The target is the bacterial Type VII secretion system extracellular protein C. Its site runs along neighbouring helices, where a strip of hydrophobic side chains is bordered by charged and polar ones. The design is an 81-residue minibinder that meets this strip with two helices.

Target sequence: MNFNDIETMVKSKFKDIKKHAEEIAHEIEVRSGYLRKAEQYKRLEFNLSIALDDVESTAKDVQTAKSSANKDSVSVKGKAPNTLYIEKRNLMKQKLEMLGEDIDKNKESLQKAKGIAGEKASEYFNKAMN

Starting binder: QSQKESIKEQAKHLKDFKKEVVDNDDDDDEDIKQAKKIYKRYKRNLKTSIYANIFLGEDDDDDDDLDDLLDDLDKDDDDDD

Computed backbone of the complex, before any changes:
């Protein structure tokens, strides 16, 4: 066996090691991608939890404003001749009723989105571990 | 589809609420101050719903409508100043 034969054997061995290292690096990159997606969906799930609390607060504010508009409409007897004031109060009540219905739909939408985000976070976490 | 249509309808109602209730009245009225607070909070809630729909959407072709709607809501933020 001459030095050229030894060099060829060593180069072939390093080529095989490099190929296996590249395969391992690719697998790590794929698993790291799954973990990043799992983290993104878990973060979204948490942010949607906070958003649901905010939607609940908005819904309460709407109900409070509706109640206040009703009281002013009844208790403003001295302003009863002012038709523009009464019409503005009635318009406000109408628009607050519509927003209240919209907020309920928004809450249901956010609850579904939170559930989906949690499910996707678990799916990508499982892919990373399997 | 149904979700995106609901969001578009809500954005229209919110825009009408601002124009007809918030923008046309006396800032000293406590009910108008509350309406302005509700407008700002609900706009944030709606933007969150839009963002979640874009992020969770499996059909990327429909996200252009939601991006346009998000841009329209951001224009209203500039008008609040």
């Amino acid at each position: 066996m001459n030095f050229n034969d030894i060099e060829t054997m060593v180069k072939s061995k390093f080529k095989d090691i490099k190929k296996h290292a590249e395969e391992i690096a690719h697998e790590i990159e794929v698993r790291s991608g799954y973990l990043r997606k799992a983290e993104q969906y878990k973060r979204l799930e948490f942010n949607l939890s906070i958003a649901l609390d905010d939607v609940e607060s908005t819904a309460k504010d709407v109900q409070t404003a509706k109640s206040s508009a009703n009281k002013d409409s009844v208790s403003v007897k001295g302003k009863a001749p002012n038709t523009l004031y009464i019409e503005k109060r009635n318009l406000m009540k109408q628009k607050l009723e519509m927003l209240g219905e919209d907020i309920d739909k928004n809450k249901e939408s956010l609850q579904k989105a939170k559930g989906i985000a949690g499910e996707k976070a678990s799916e990508y976490f499982n892919k990373a571990m399997n | 589809q149904s979700q995106k249509e609901s969001i578009k309808e809500q954005a229209k109602h919110l825009k009408d609420f601002k124009k007809e209730v918030v923008d046309n009245d006396d800032d000293d009225d406590e009910d108008i101050k509350q309406a302005k607070k509700i407008y700002k909070r609900y706009k944030r809630n709606l933007k969150t719903s839009i963002y979640a729909n874009i992020f969770l959407g499996e059909d990327d072709d429909d996200d252009d409508d939601l991006d346009d709607l998000l841009d329209d809501l951001d224009k209203d933020d500039d008008d609040d100043d």

Every structure and binding effect described here is a computational prediction, not a measurement.

## Variant 1

Would you keep or drop a variant that changes binder phenylalanine 17 to histidine?

Prediction: Drop it; modelled binding suffers. In the first helix, Phe17 rests against target Lys95, Leu96 and Leu99. Histidine keeps Lys95 and reaches target Met98 but leaves both leucines, suggesting that a smaller, polar ring suits this greasy patch poorly.

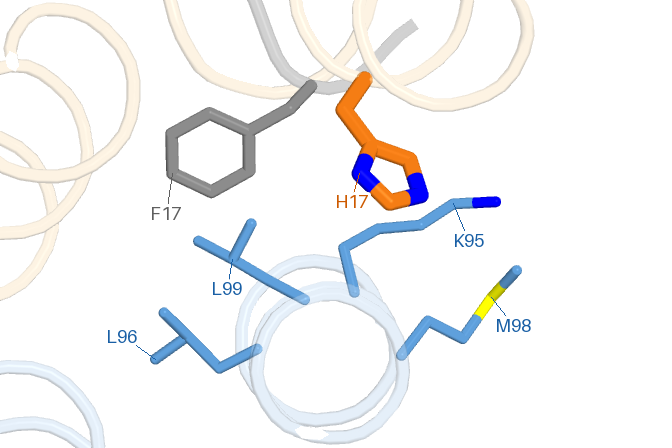
Phenylalanine 17 to histidine, with the old side chain gray, the new one orange, and target Lys95, Leu96, Met98 and Leu99 blue. Only one of the repeated predictions is pictured each time, with dashes for its possible hydrogen bonds; the discussion ignores those that don't recur across predictions.

## Variant 2

What would you expect from changing glutamine 3 to glutamate?

Prediction: Expect roughly unchanged binding. Both side chains hydrogen-bond to target Ser109 from the start of the first helix, so the added charge seems to matter little.

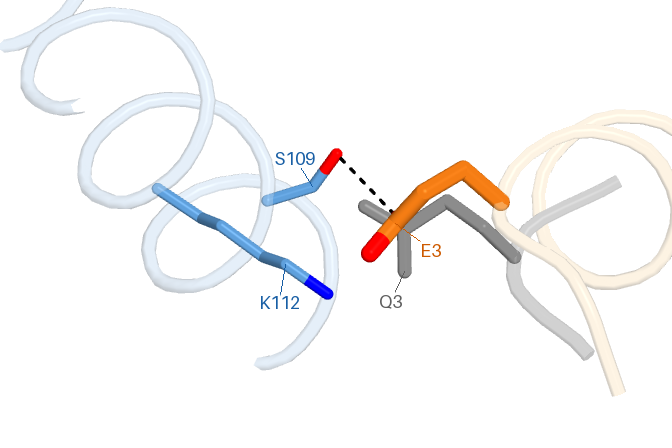
Glutamine 3 to glutamate, beside target Ser109 and Lys112.

## Variant 3

Would you expect leucine 14 to phenylalanine to loosen the binder's hold?

Prediction: Yes, the computed hold loosens. Neither residue makes a lasting target contact from this first-helix position. Elsewhere, binder Gln34 gains target Ala65 and binder Phe55 loses target Gln40, which does not clearly explain the result.

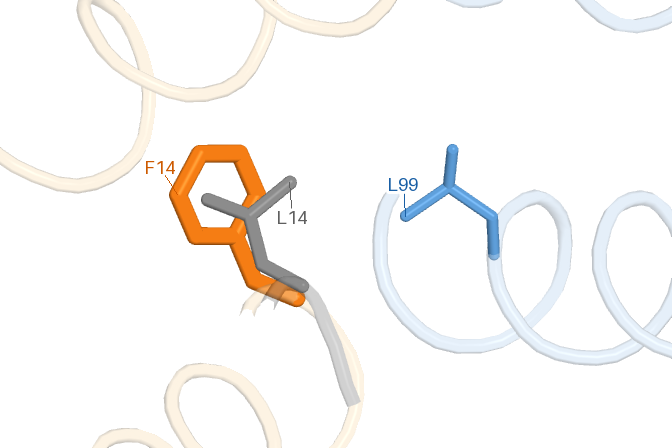
Leucine 14 to phenylalanine, near target Leu99.

## Variant 4

Does changing arginine 41 to phenylalanine and asparagine 45 to arginine improve binding?

Prediction: No, predicted binding is worse. In the second helix, Arg41 forms salt bridges with target Asp54 and Asp61, whereas phenylalanine only grazes target Thr58. Arg45 pairs with Asp54 but gives up asparagine's hydrogen bond to Thr58, and binder Arg44 loses its own bridge to Asp54. Disrupting this polar network is the likely cost, though neither change is tested alone.

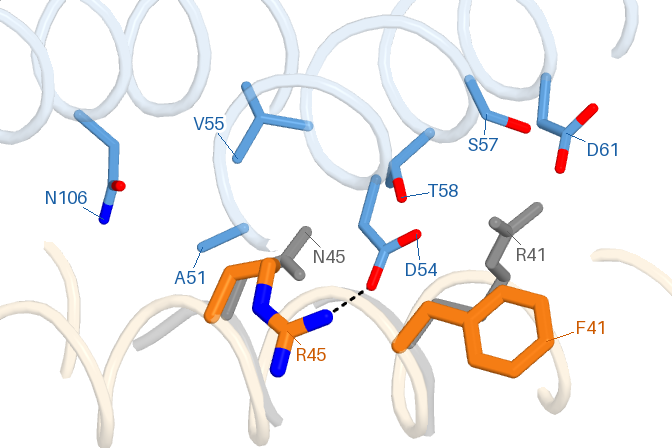
Arginine 41 to phenylalanine and asparagine 45 to arginine, facing target Asp54, Val55, Thr58 and Asp61.

## Variant 5

Would you keep or drop glutamate 20 to glutamine?

Prediction: Either way; modelled binding hardly shifts. The first helix loses the salt bridge from Glu20 to target Lys95, but binder Asp16 takes up that pairing and may compensate.

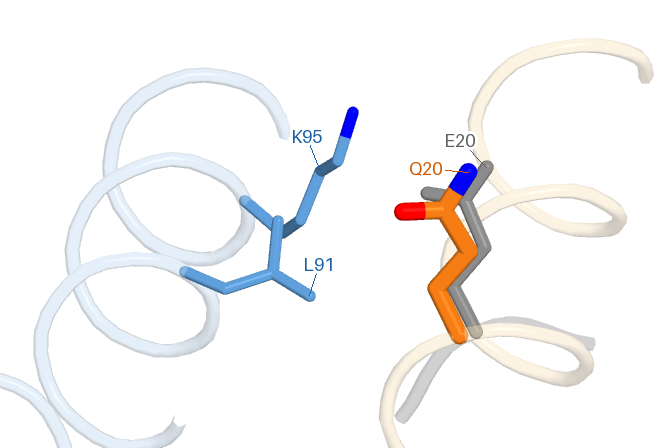
Glutamate 20 to glutamine, beside target Leu91 and Lys95.

## Variant 6

What would you expect from aspartate 16 to asparagine together with glutamate 20 to arginine?

Prediction: Expect about the same binding. Arg20 replaces the salt bridge to target Lys95 with a nearby like charge. However, it also leans on target Leu91, and Asn16 hydrogen-bonds to the lysine that Asp16 only brushed, perhaps offsetting the repulsion.

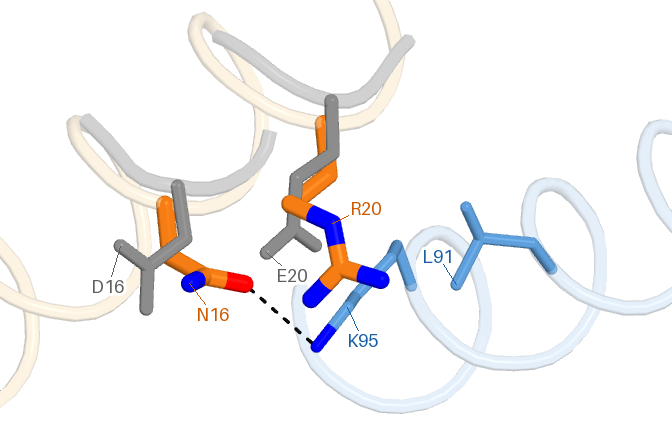
Aspartate 16 to asparagine and glutamate 20 to arginine, near target Leu91 and Lys95.

## Variant 7

Would aspartate 25 to glutamate plus lysine 37 to asparagine loosen the hold?

Prediction: No, the predicted hold is essentially unchanged. Shortening binder Lys37, in the second helix, removes a salt bridge to target Asp61. In the loop, the longer Glu25 forms a new one with target Lys88, so the two effects may cancel.

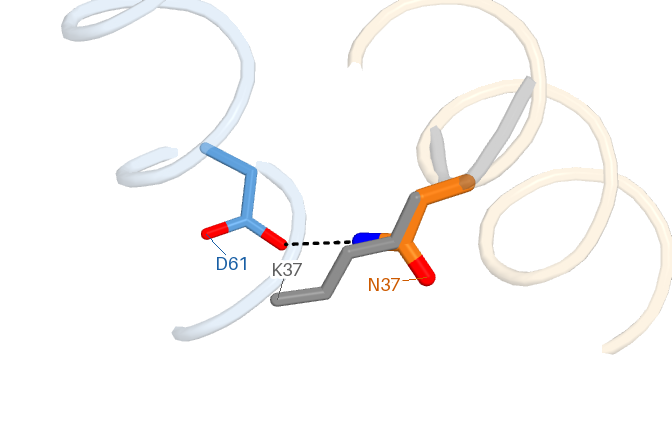
Binder lysine 37 to asparagine, opposite target Asp61.

## Variant 8

Does the binder do better with isoleucine 32 to proline and leucine 56 to tryptophan?

Prediction: No, it is predicted to bind worse. Trp56 retains leucine's partners, target Tyr41, Leu44, Ala113, Ile116 and Ala117, and adds Lys120. At the other end of the second helix, Pro32 loses a faint contact with target Met92, while neighbouring Asp31 loses its links to target Ser68 and Arg89. Proline lacks a backbone hydrogen-bond donor and may distort the helix, although tryptophan's bulk could also contribute.

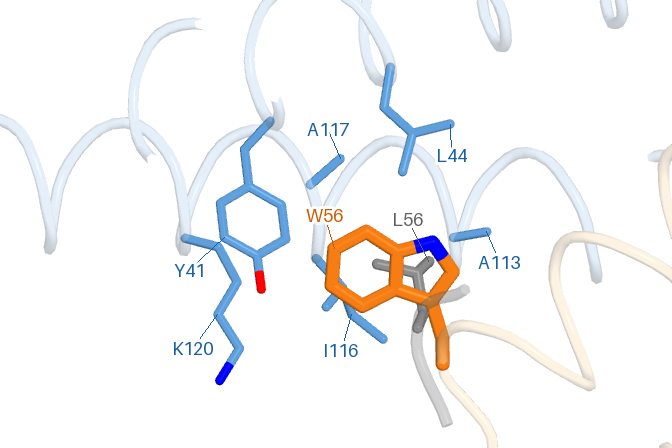
Leucine 56 to tryptophan, among target Tyr41, Leu44, Ala113, Ile116, Ala117 and Lys120.

## Variant 9

Would you keep or drop aspartate 25 to glycine combined with leucine 46 to isoleucine?

Prediction: Keep it; computed binding improves. Loop position 25 has no stable target contact before or after, and second-helix position 46 still only skims target Asn106. The gains lie elsewhere: binder Gln10 hydrogen-bonds to Asn106, and binder Tyr42 settles against target Asp102. A more flexible loop or a differently branched side chain may reseat the helices, but their shares cannot be separated. Both changes enter the working design.

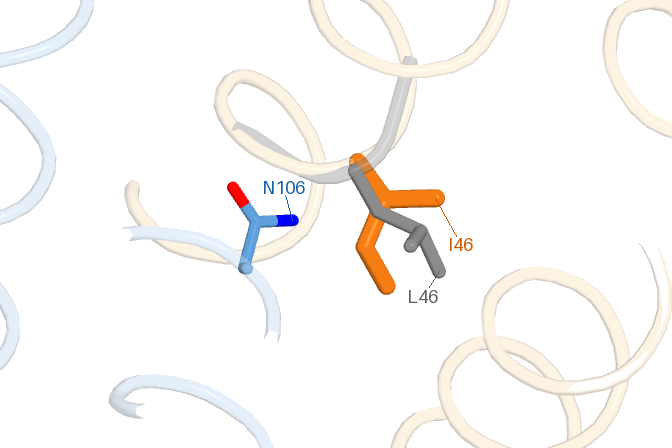
Leucine 46 to isoleucine, near target Asn106.

## Variant 10

What would you expect if the working design took glutamine 34 to lysine and lysine 37 to tyrosine?

Prediction: Expect little difference in binding. In the second helix, Gln34 hardly reaches the target, while Lys34 hydrogen-bonds to target Ser68. Tyr37 cannot maintain the salt bridge to target Asp61, so one polar contact plausibly substitutes for another.

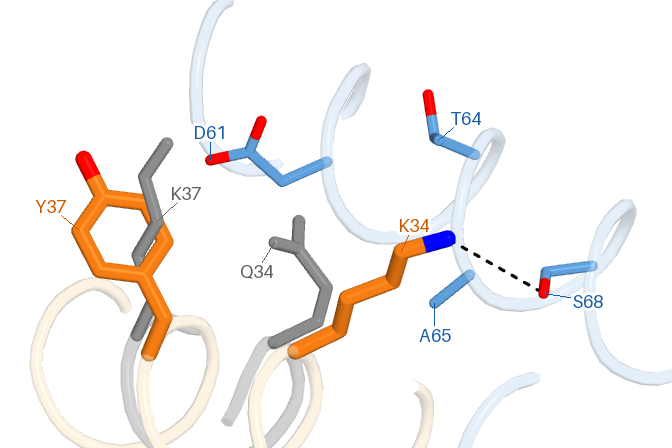
Glutamine 34 to lysine and lysine 37 to tyrosine, facing target Asp61, Ala65 and Ser68.

## Variant 11

Would glutamine 10 to leucine, with isoleucine 46 back to leucine, loosen the hold?

Prediction: No, the modelled hold stays similar. In the first helix, Leu10 gives up the hydrogen bond to target Asn106 but lies against target Asp102, Lys105 and Asn106, which may compensate. Position 46 remains at the fringe of the interface, and the working design retains Gln10 and Ile46.

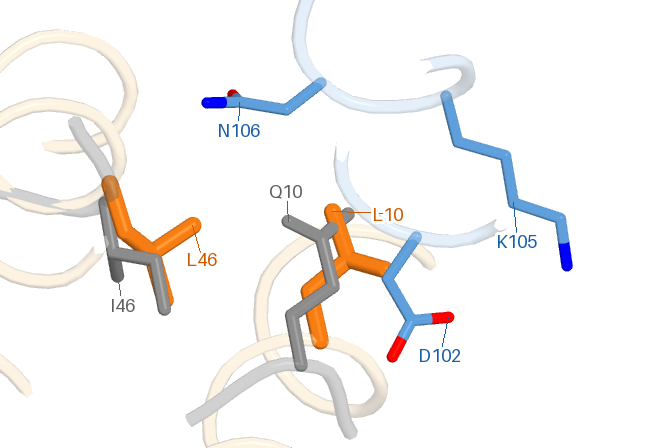
Glutamine 10 to leucine and isoleucine 46 to leucine, near target Asp102, Lys105 and Asn106.

## Variant 12

Do glutamate 20 to leucine and phenylalanine 55 to valine strengthen binding?

Prediction: No, computed binding weakens. Leu20 trades the salt bridge for packing against target Leu91, Met92 and Lys95. Late in the second helix, Phe55 covers target Gln40, Tyr41 and Leu44, while valine reaches only Leu44. Since earlier variants tolerate losing the Glu20 bridge, the missing ring is the likelier cause, though it is not isolated.

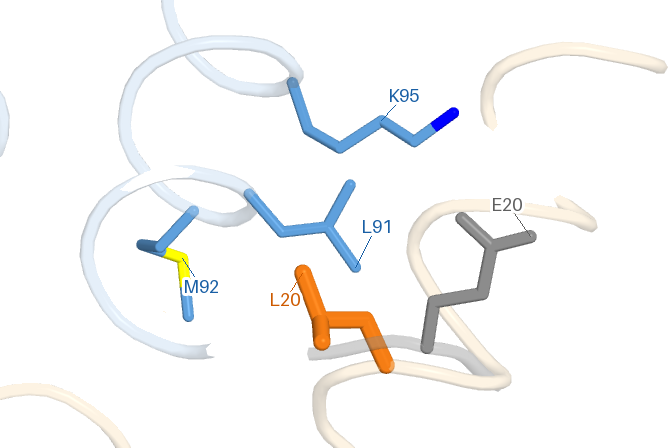
Glutamate 20 to leucine, beside target Leu91, Met92 and Lys95.

## Variant 13

Would you keep or drop glutamine 3 to tyrosine?

Prediction: Keep it; predicted binding improves. In the working design, Gln3 only brushes target Ser109 and Lys112, whereas tyrosine rests against Ser109. Binder Leu14, Ala52 and Glu58 also gain contacts with target Leu99, Leu48 and Tyr41, respectively, although binder Ser49 loses its hydrogen bond to target Asn106. The broad ring may steady this end of the first helix. Tyr3 joins the working design.

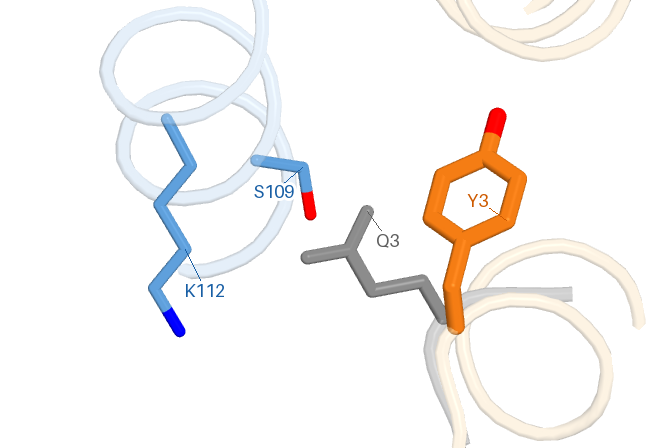
Glutamine 3 to tyrosine, beside target Ser109 and Lys112.

## Variant 14

What would you expect from phenylalanine 17 to tryptophan with glutamate 20 to serine?

Prediction: Expect binding to stay roughly level. Trp17 keeps target Lys95, Leu96 and Leu99 and adds Met92, though binder Leu14 and Tyr42 lose Leu99. Ser20 surrenders the Lys95 salt bridge, and binder Asp16 again takes over. A large aromatic side chain seems to preserve what this patch needs.

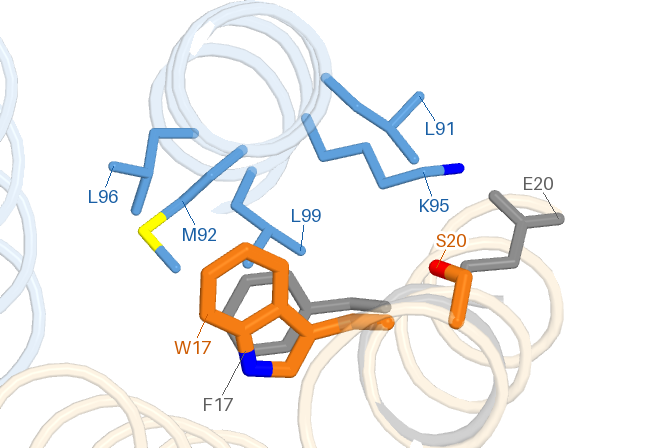
Phenylalanine 17 to tryptophan and glutamate 20 to serine, against target Met92, Lys95, Leu96 and Leu99.

## Variant 15

Would you expect glutamine 10 to glutamate and arginine 41 to histidine to loosen the hold?

Prediction: No, the computed hold is about the same. Glu10 preserves the hydrogen bond to target Asn106. His41 sits against target Thr58 and forfeits the salt bridges to target Asp54 and Asp61. Those bridges therefore look dispensable here, suggesting that their loss alone may not explain variant 4.

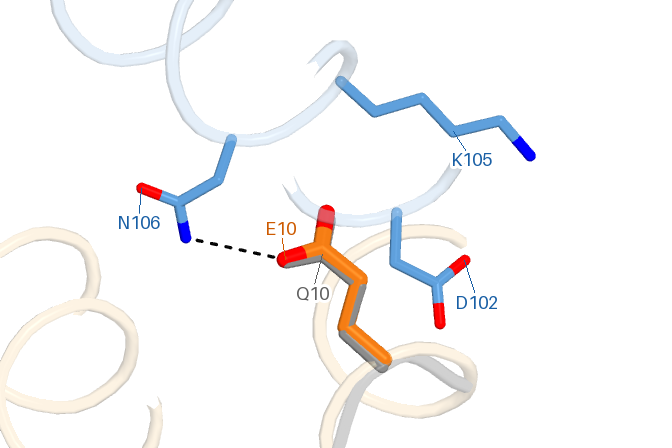
Glutamine 10 to glutamate, near target Asp102, Lys105 and Asn106.

## Variant 16

Does phenylalanine 17 to valine make the binder bind better?

Prediction: No, modelled binding is worse. Valine still meets target Lys95 and Leu99 but misses Leu96, and binder Leu14 loses Leu99. Histidine also misses Leu96 while tryptophan keeps it, so spanning the whole patch appears to matter more than simply being hydrophobic.

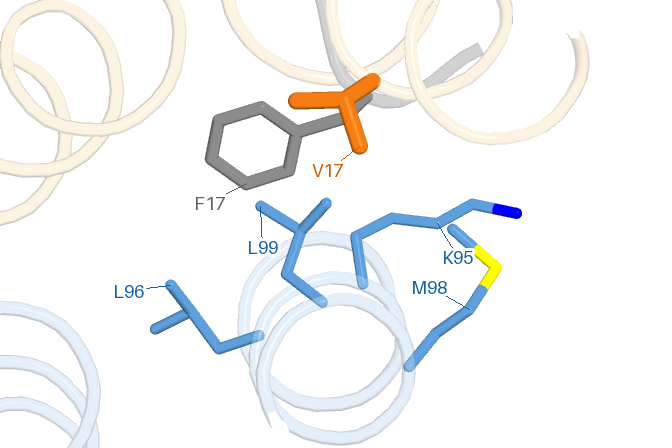
Phenylalanine 17 to valine, facing target Lys95, Leu96, Met98 and Leu99.

## Variant 17

Would you keep or drop glutamate 58 to lysine?

Prediction: Either way; predicted binding barely moves. In the loop after the second helix, Glu58 forms a salt bridge with target Lys37 and a hydrogen bond with target Tyr41. Lysine loses both and merely grazes target Ile116. These peripheral links may be worth little because water competes for them.

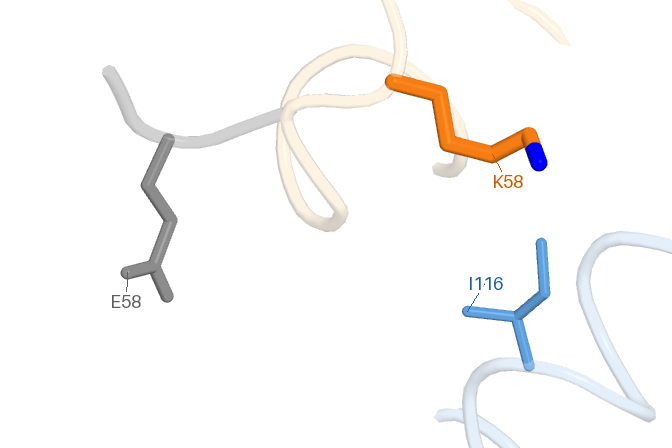
Glutamate 58 to lysine near target Ile116, with the old binder laid onto the new pose.

## Variant 18

What would you expect from asparagine 24 to glutamine?

Prediction: Expect much the same binding. Both amides make only glancing contact with target Lys88 from the loop between the helices, so the extra length apparently adds little.

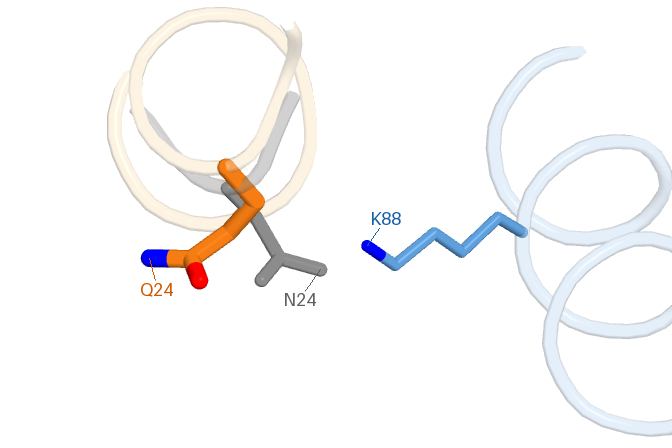
Asparagine 24 to glutamine, near target Lys88.

## What the target wants

The best design is variant 13, which carries glutamine 3 to tyrosine, aspartate 25 to glycine and leucine 46 to isoleucine. It is predicted to bind better than the start, with a confidently modelled interface.

Final binder: QSYKESIKEQAKHLKDFKKEVVDNGDDDDEDIKQAKKIYKRYKRNIKTSIYANIFLGEDDDDDDDLDDLLDDLDKDDDDDD

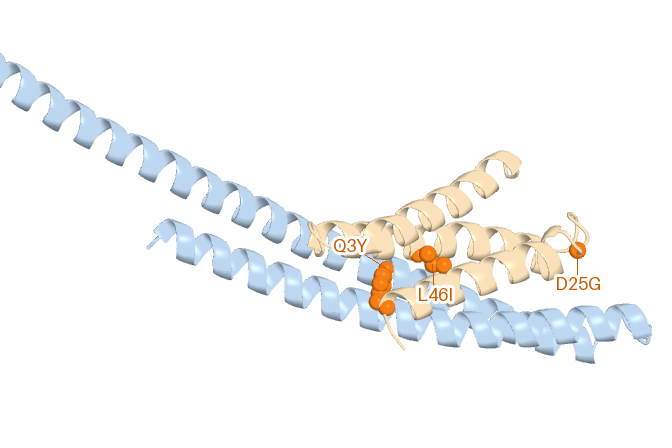
The final complex, with the target pale blue, the binder pale orange and side chains that differ from the start as orange spheres.

On the binder's first helix, the predictions favor a large aromatic residue at 17 spanning target Lys95, Leu96 and Leu99, and tyrosine at 3 against target Ser109. They also favor binder Gly25 and Ile46 as a pair, apparently through indirect effects.

On the second helix, the modelled interface relies on Tyr42 lying across target Leu99 and Ile103, and on Phe55 and Leu56 covering target Tyr41 and Leu44. Binder Arg44 and Asn45 supply polar partners around target Asp54 and Thr58. None of these positions is changed alone, so their individual needs are less certain. Salt bridges from binder positions 20, 37, 41 and 58 appear replaceable, often where another contact forms.

The predictions argue against histidine or valine at 17 and phenylalanine at 14. They also disfavor three binder combinations: Phe41 with Arg45, Pro32 with Trp56, and Leu20 with Val55. Overall, they favor preserving hydrophobic coverage at both ends of the site and leave more freedom along its charged border.